Q: What chemical problem does this site pose?

A: The target, a Burkholderiales protein with a polymerase beta nucleotidyltransferase domain, presents acidic side chains, exposed backbone and small hydrophobic patches close together. A binder must satisfy the polar groups it covers while fitting the nonpolar ones.

Q: The target sequence is: MSQPKDFGLSQRALDALRALFATCGPVRRAIVYGSRAKGNFREGSDIDIALDAPDLPFDALLRLSTQIDDLMLPWQVDLAVVSQIDNPDLLAHIDRVGKVLWKRPAAENSDHAR

The starting antibody Fv is: VH: QVQLQESGAELVRPGASVKLSCKASGYTSTNYFINWVKQRPGQGLEWIGNIFPGNGATNYNQKFKDKATLTVDKSSNTAYIQLSSPTSEDSAVYYCTRKQQGIYYWGQGTTLTVSA VL: DIQLTQSPALMSASPGEKVTMTCSASSSVSTIYWYQQKPRSSPKPWIYLTSILASGVPARFSGSGSGTSYSLTISSMEAEDAATYYCQQNDDGRLTFGGGTKLELK

Folding the sequences together gives this model.
């Protein structure tokens, strides 16, 4: 059983979210921030997720949000796209406290990474 | 960005049930709670409860459990609060609010006046 | 049931003065939100996630704290800062508000 890497989410919820991110090609990483990244959350807390997805079109973000709604999770999943955040203090917060929920494998993105 | 538009001001007699609305537009995912907040003239903010449009689940402040009923119409992205048996103590501004990207967005508020 | 206590309930400051107001939680919370409210207006998001200024908030404002003790600071009071400020938490899936601090221009 993994300690804090589950963010207080069931394995079914984690698997479902990761599967959705994996099918959304422009998403490179999903980063949890806020209370669930800090570890002092309560059951029923929102889950705040920042997407490292600079090429994600807005209509694809809306479709991803609809797909998450269809999971019928008992808590709110709040998506933000890192490249669309214009508040540098929020970006610094995500960098400081963020924890990776899912990362696209390097081989799937490129064999010559960088 | 979500925008929240609330229904217009209401004037009702004591005991006449009333239903206020909050319509979401812009980022219209149902994967979010809509919160209702009461503010009496010259007083602070009181959380009434919330509703999750995706499954209709509700949470109430115990103080308002017998006063307020929260519902949602997913097809119109509209949340409602119904106040039963209003009294002068229910005269207030009623706000809806919802979190997006770490920040809470608020409707403009609906003024309810309960008079004799 | 988390309770938030704001202090002071009422304060005054002259232009240029440093202002600090506090928000105390009855049990530990991970973050605090702050709102500015002027008469006949809805509360405006002011500081979120404890220390992040909402869009358009002047840099003279700051937020800080952890656990049960949080504060909002104005480094140099300006006339437009006169308002009521509320703190809020959401760690238990419920929104709890402090009683407010009314800040007046002296």
């Amino acid at each position: 059983m993994s300690q804090p890497k589950d963010f207080g989410l069931s394995q079914r919820a984690l698997d479902a979210l990761r599967a959705l991110f994996a099918t959304c090609g422009p998403v490179r990483r999903a980063i949890v921030y806020g209370s669930r990244a800090k570890g002092n959350f309560r059951e029923g807390s929102d889950i705040d997720i920042a997407l490292d997805a600079p090429d994600l079109p807005f209509d694809a973000l809306l479709r991803l949000s609809t797909q998450i709604d269809d999971l019928m999770l008992p808590w709110q999943v709040d998506l933000a796209v890192v490249s669309q955040i214009d508040n540098p203090d929020l970006l610094a917060h995500i960098d400081r406290v963020g924890k990776v929920l899912w990362k696209r494998p390097a081989a799937e993105n490129s064999d010559h990474a960088r | 960005q979500v925008q929240l538009q609330e229904s217009g001001a209401e004037l009702v007699r004591p005991g006449a049930s009333v239903k206020l609305s909050c319509k979401a537009s812009g980022y219209t995912s149902t994967n979010y709670f809509i919160n209702w907040v009461k503010q009496r003239p010259g007083q602070g903010l009181e959380w009434i409860g919330n509703i999750f449009p995706g499954n209709g689940a509700t949470n109430y402040n115990q103080k308002f459990k017998d006063k307020a009923t929260l519902t949602v119409d997913k097809s119109s992205n509209t949340a409602y609060i119904q106040l039963s048996s209003p009294t002068s103590e229910d005269s207030a501004v009623y706000y809806c609010t919802r979190k997006q990207q770490g920040i809470y967005y608020w409707g403009q508020g609906t003024t309810l006046t309960v008079s004799a | 049931d988390i309770q938030l206590t704001q202090s002071p309930a009422l304060m005054s400051a002259s232009p240029g003065e440093k202002v600090t107001m506090t928000c105390s939680a009855s049990s530990s919370v991970s973050t605090i939100y702050w709102y500015q409210q002027k008469p006949r207006s809805s509360p405006k998001p002011w500081i979120y996630l404890t220390s992040i200024l909402a869009s358009g908030v002047p840099a003279r404002f700051s937020g800080s704290g952890s656990g049960t003790s949080y504060s909002l600071t104005i480094s140099s009071m300006e006339a437009e800062d006169a308002a009521t400020y509320y703190c809020q938490q959401n760690d238990d899936g419920r929104l709890t508000f402090g009683g407010g601090t009314k800040l007046e221009l002296k």

How should I read the results?

A: Nothing here is assayed; all structures and binding effects are computed. HC and LC mark the antibody's heavy and light chains, each numbered sequentially, and residues without a chain label are the target's.

Q: The first round is LC G93S, in CDR-L3, where glycine grazes G44. Would you expect it to help engagement?

A: Yes, it should help, and it becomes the running best. Serine also just grazes G44, so the contacts leave the gain unexplained.

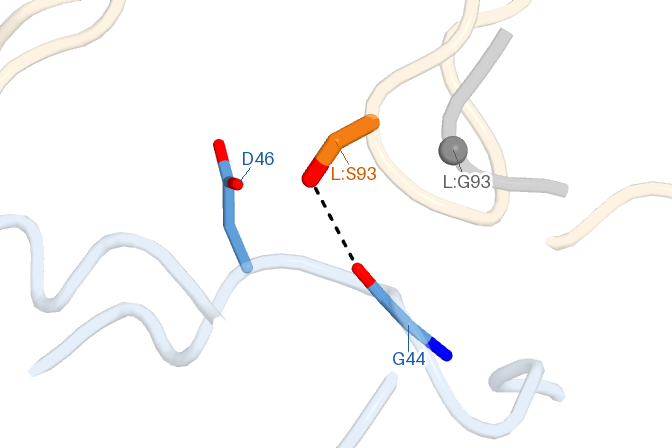
LC G93S near G44 and D46, with the old side chain gray, the new one orange and target residues blue. Here and below, any dashes link polar atoms that lie close in one sampled model; the text counts only contacts that most of the models share.

Q: Next is HC Y32F/Q101L. The CDR-H1 tyrosine lies against Q76 and D78 and hydrogen-bonds to the L79 backbone. The CDR-H3 glutamine touches A80 and bonds to D78 through its backbone. Is this an improvement?

A: No, a predicted regression. HC L101 keeps glutamine's contacts, while HC F32 retains only the D78 packing. Losing the hydroxyl may matter, but neither edit is isolated.

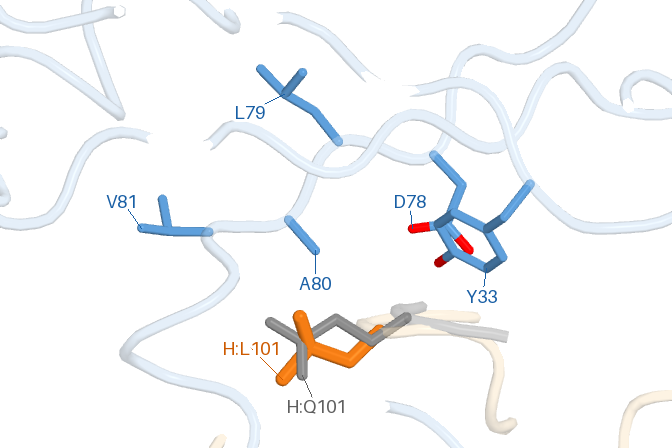
HC Q101L beside Y33, D78, L79, A80 and V81.

Q: In HC G54A/LC N90Y, the original residues brush D69 from CDR-H2 and D46 from CDR-L3, respectively. Does binding stay intact or change?

A: It is predicted to worsen. Both replacements press against those aspartates, and HC Y32 gains a hydrogen bond to D78. Covering carboxylates with mostly nonpolar bulk may cost more than it returns.

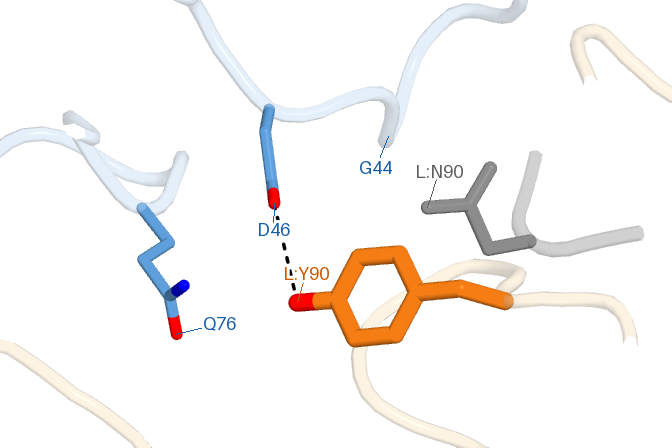
LC N90Y near G44, D46 and Q76.

Q: HC Q101I alone replaces the glutamine against D78 and A80. Does it sacrifice strength?

A: No, predicted strength improves, and the edit is carried forward. Isoleucine keeps both contacts, LC S93 gains a hydrogen bond to D46, and LC L49 leaves Y33. A beta-branched hydrophobic residue plausibly suits pairing with this target strand.

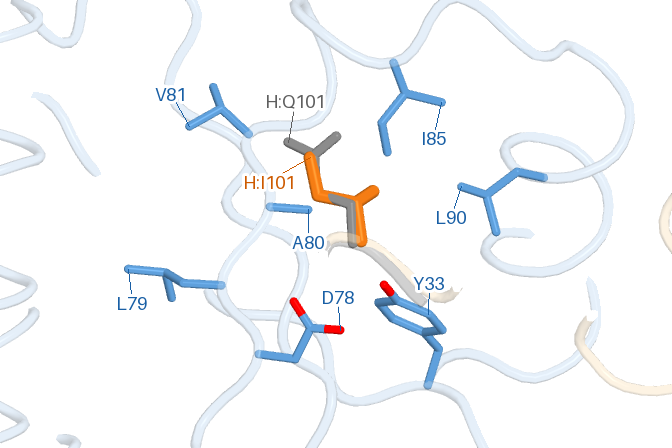
HC Q101I among Y33, D78, L79, A80, V81, I85 and L90.

Q: HC F52, in CDR-H2, rests on Q76. LC D92, in CDR-L3, touches R42 and hydrogen-bonds to the G44 backbone. Is HC F52L/LC D92I favourable?

A: No, it is modelled as unfavourable. HC L52 merely skims D69. LC I92 keeps a backbone bond to G44 but leaves R42, and LC S93 loses its hydrogen bonds. Either the missing ring or the disturbed polar network could be responsible.

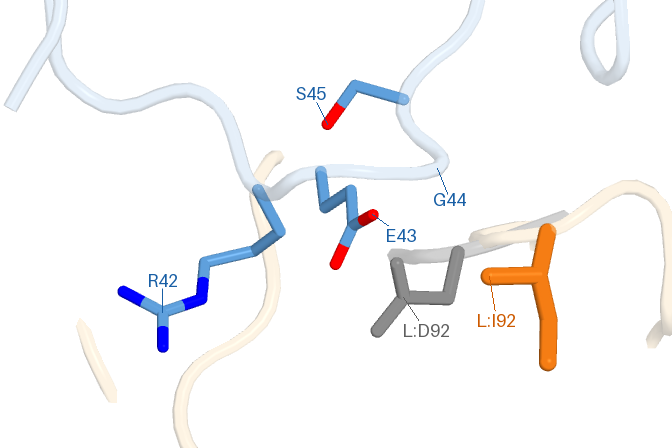
LC D92I beside R42, E43, G44 and S45.

Q: HC S29, in CDR-H1, hardly reaches S65. Should HC S29L help engagement?

A: No, predicted engagement seems unaffected, so the running best stands. Leucine reaches L62, but this hydrophobic contact apparently adds little.

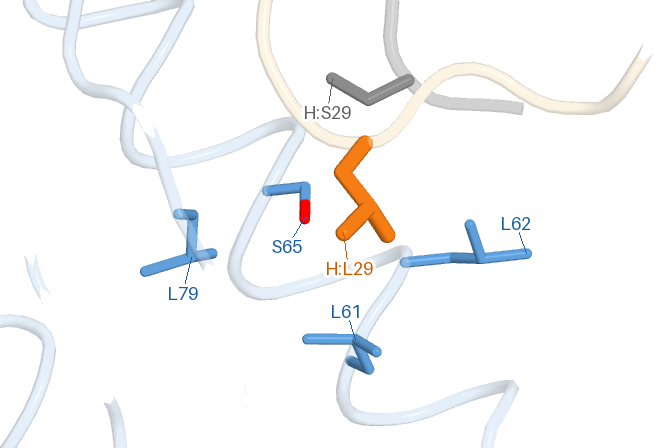
HC S29L near L61, L62, S65 and L79.

Q: LC L53, in CDR-L2, bonds to N87 through its backbone, and LC S93 bonds to D46 and the G44 backbone. Does LC L53F/S93P improve binding?

A: No, the prediction is worse. Phenylalanine preserves the N87 bond. Proline sits against G44 but cannot donate hydrogen bonds, and LC D91 and LC D92 lose their packing on R42. That implicates proline without isolating it.

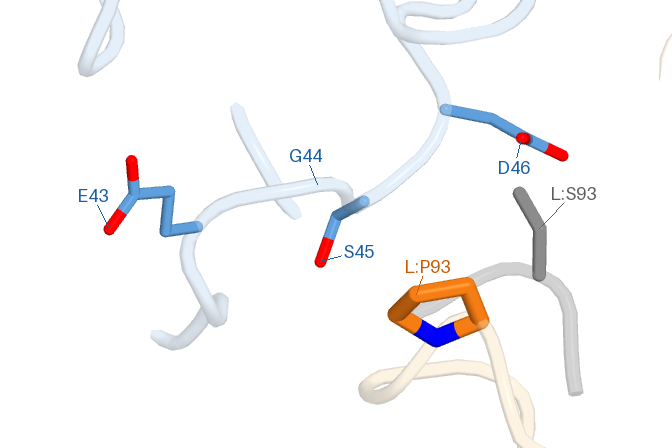
LC S93P beside E43, G44, S45 and D46.

Q: LC S28, in CDR-L1, bonds to R42 through its backbone. Does LC S28D change binding?

A: Predicted binding stays about the same, and the edit is dropped. The backbone bond persists, no salt bridge to R42 forms, and LC S93 loses its D46 bond. A nearby opposite charge does not guarantee an ion pair.

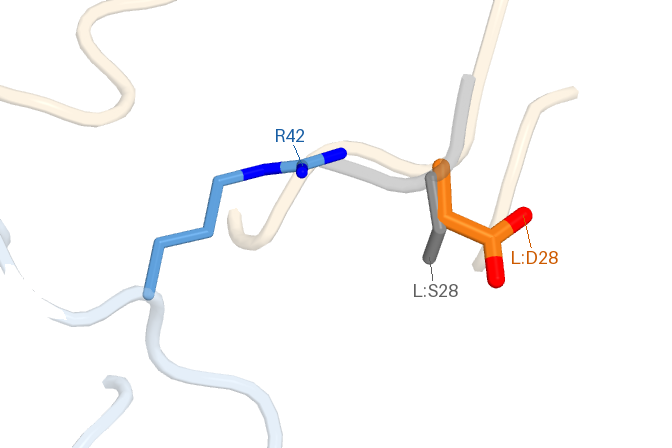
LC S28D beside R42.

Q: LC L53R replaces the leucine whose backbone holds N87. Is strength sacrificed?

A: No, computed strength is preserved, and the running best stays. Arginine keeps that bond and adds a salt bridge to D89. Meanwhile LC S93 loses its hydrogen bonds and LC D92 leaves R42, perhaps cancelling the benefit.

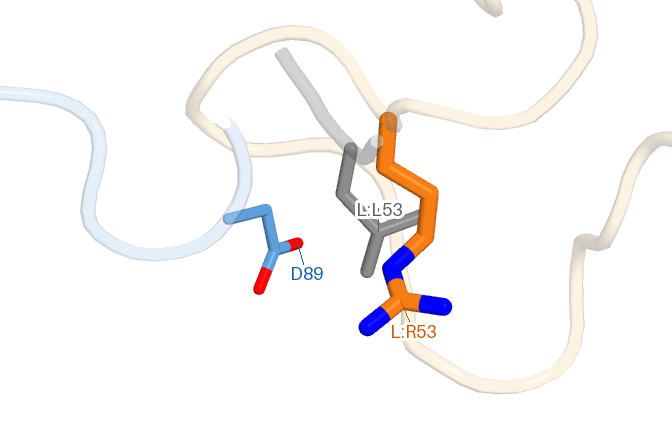
LC L53R beside D89.

Q: HC F33, in CDR-H1, lies against Q76 and bonds to it through its backbone. LC D91, in CDR-L3, packs and forms a salt bridge with R42. Is HC F33R/LC D91T favourable?

A: Yes, it is predicted to be, and both edits join the running best. HC R33 keeps the backbone bond and pairs with D46, while HC F52 gains contact with W75. LC T91 still touches R42, without the salt bridge. Positive charge probably suits this acidic patch, though the credit cannot be divided.

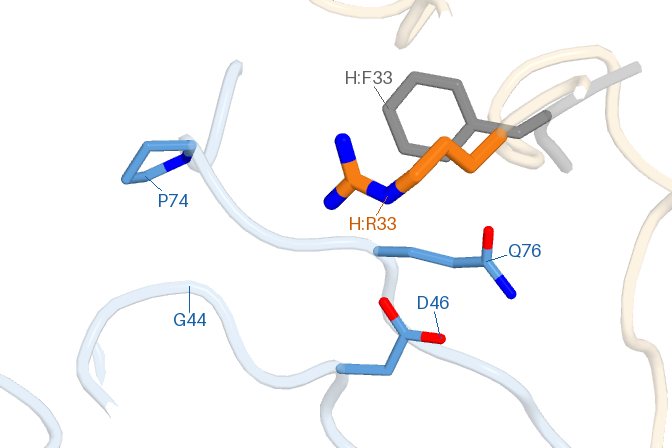
HC F33R near G44, D46, P74 and Q76.

Q: HC I101V/LC T91D shortens the residue against D78 and A80 and reverts the one against R42. Should it help?

A: No, modelled engagement barely changes, so neither is kept. Valine retains isoleucine's contacts, and the R42 salt bridge returns. This hints that HC R33 drove the previous gain, although opposing effects could be cancelling here.

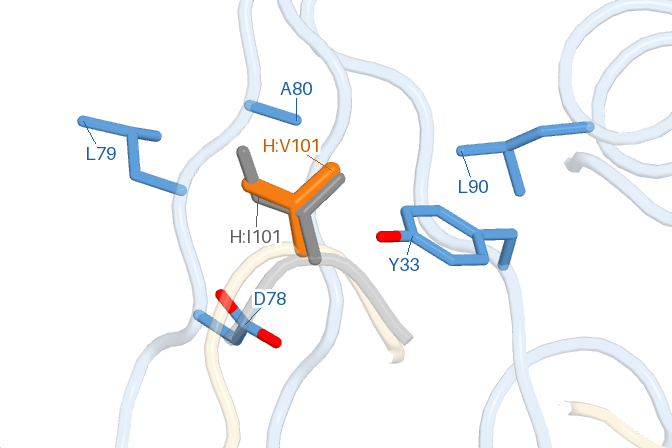
HC I101V among Y33, D78, L79, A80 and L90.

Q: HC I101L/LC D92L alters that same strand contact and the aspartate against R42 and G44. Is it an improvement?

A: No, a large predicted regression. HC L101 keeps its contacts, but LC L92 only packs against G44. HC R33 loses its salt bridge, and HC F52 leaves W75 and Q76. Leucine at HC 101 and hydrophobic residues at LC 92 have each fared poorly before, always alongside another edit, so either could contribute.

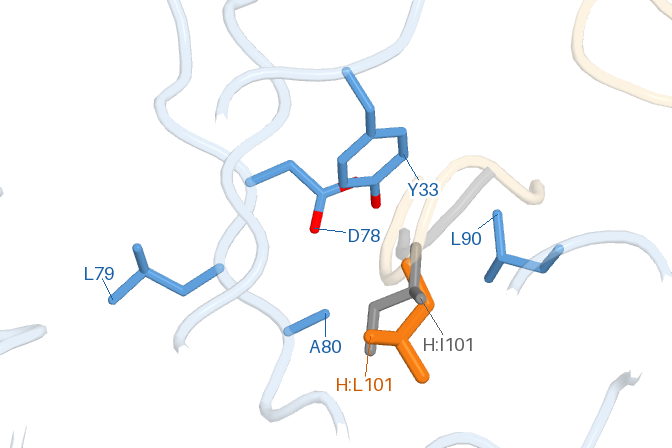
HC I101L among Y33, D78, L79, A80 and L90.

Q: In CDR-L1, LC V29 grazes N40, while LC S30 hydrogen-bonds to K38 and the N40 backbone. Does LC V29L/S30N change binding?

A: It should leave binding much as it is, and the running best stands. Leucine still just grazes N40. Asparagine keeps the K38 bond and trades the N40 bond for packing on S35 and N40, apparently an even exchange.

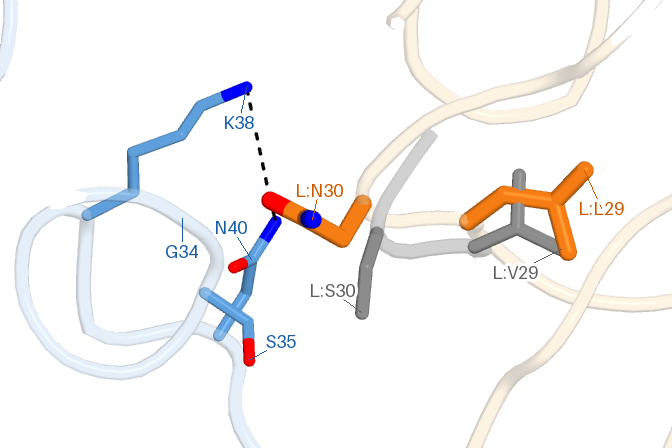
LC V29L/S30N near G34, S35, K38 and N40.

Q: HC N31, in CDR-H1, rests on D69, and framework LC Y48 hydrogen-bonds to N87. Does HC N31D/LC Y48H sacrifice strength?

A: Yes, predicted strength falls sharply. HC D31 touches S65 and bonds to T66, but puts negative charge near D69. LC H48 has no stable target contact. Repulsion and the lost N87 bond are both plausible causes.

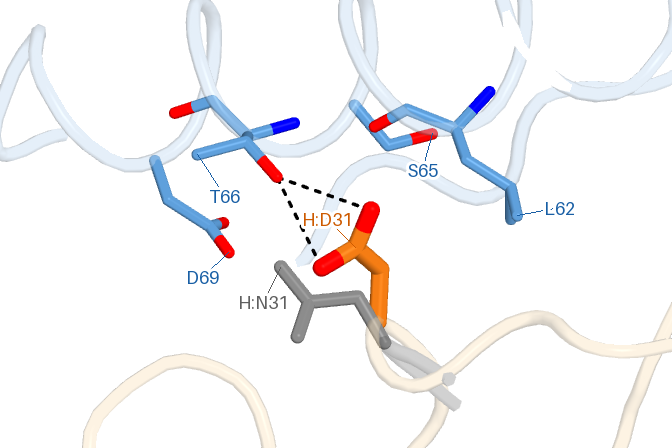
HC N31D near L62, S65, T66 and D69, with the old binder overlaid on the new pose.

Q: LC S28 now only brushes R42, while LC S93 bonds to G44 and D46. Is LC S28P/S93K favourable?

A: No, the prediction is unfavourable. Proline's backbone bonds to R42, but lysine lies against P74 and W75, giving up serine's hydrogen bonds. LC S30 also loses its K38 bond. Lysine may be too long for serine's role, though proline could share the blame.

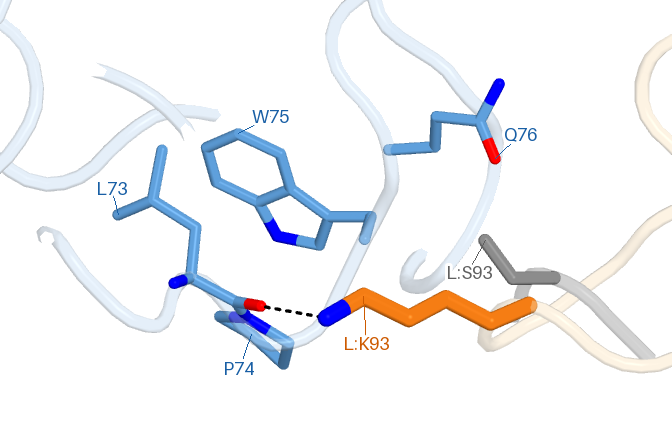
LC S93K near L73, P74, W75 and Q76, with the old binder overlaid on the new pose.

Q: Which design is best overall?

A: The one from round ten, carrying HC F33R/Q101I and LC D91T/G93S. It is predicted to bind far better than the start, with a confidently modelled interface.

Its sequence is: VH: QVQLQESGAELVRPGASVKLSCKASGYTSTNYRINWVKQRPGQGLEWIGNIFPGNGATNYNQKFKDKATLTVDKSSNTAYIQLSSPTSEDSAVYYCTRKQIGIYYWGQGTTLTVSA VL: DIQLTQSPALMSASPGEKVTMTCSASSSVSTIYWYQQKPRSSPKPWIYLTSILASGVPARFSGSGSGTSYSLTISSMEAEDAATYYCQQNTDSRLTFGGGTKLELK

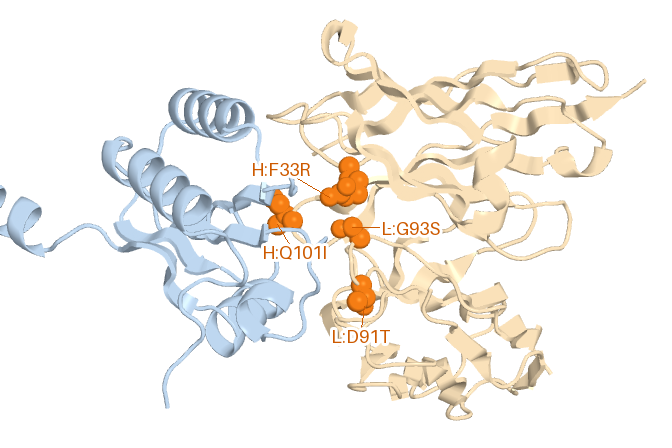
The final complex, with the target pale blue, the binder pale orange and side chains that differ from the start as orange spheres.

Q: What does this target want from a binder?

A: The predictions favor positive charge at the acidic patch, with HC R33 on D46 and HC K99 on D46 and D48. Along the strand at D78 and A80, they favor a beta-branched hydrophobic residue at HC 101, with isoleucine best supported. Aromatic HC Y32 and HC F52 cover the stretch from P74 to D78.

Small polar residues at LC 91 to 93 suit the loop from R42 to D46, notably LC D92 and LC S93. Farther out, LC S30 holds K38 and N40, LC Y48 bonds to N87, and hydrophobic LC I52 covers D89, L90 and H93.

The predictions argue against negative charge beside D69, nonpolar bulk over carboxylates, leucine at HC 101, hydrophobic residues at LC 92, and proline or lysine at LC 93, though all these warnings come from paired edits. Extra contacts at L62 or D89 bring no clear predicted gain.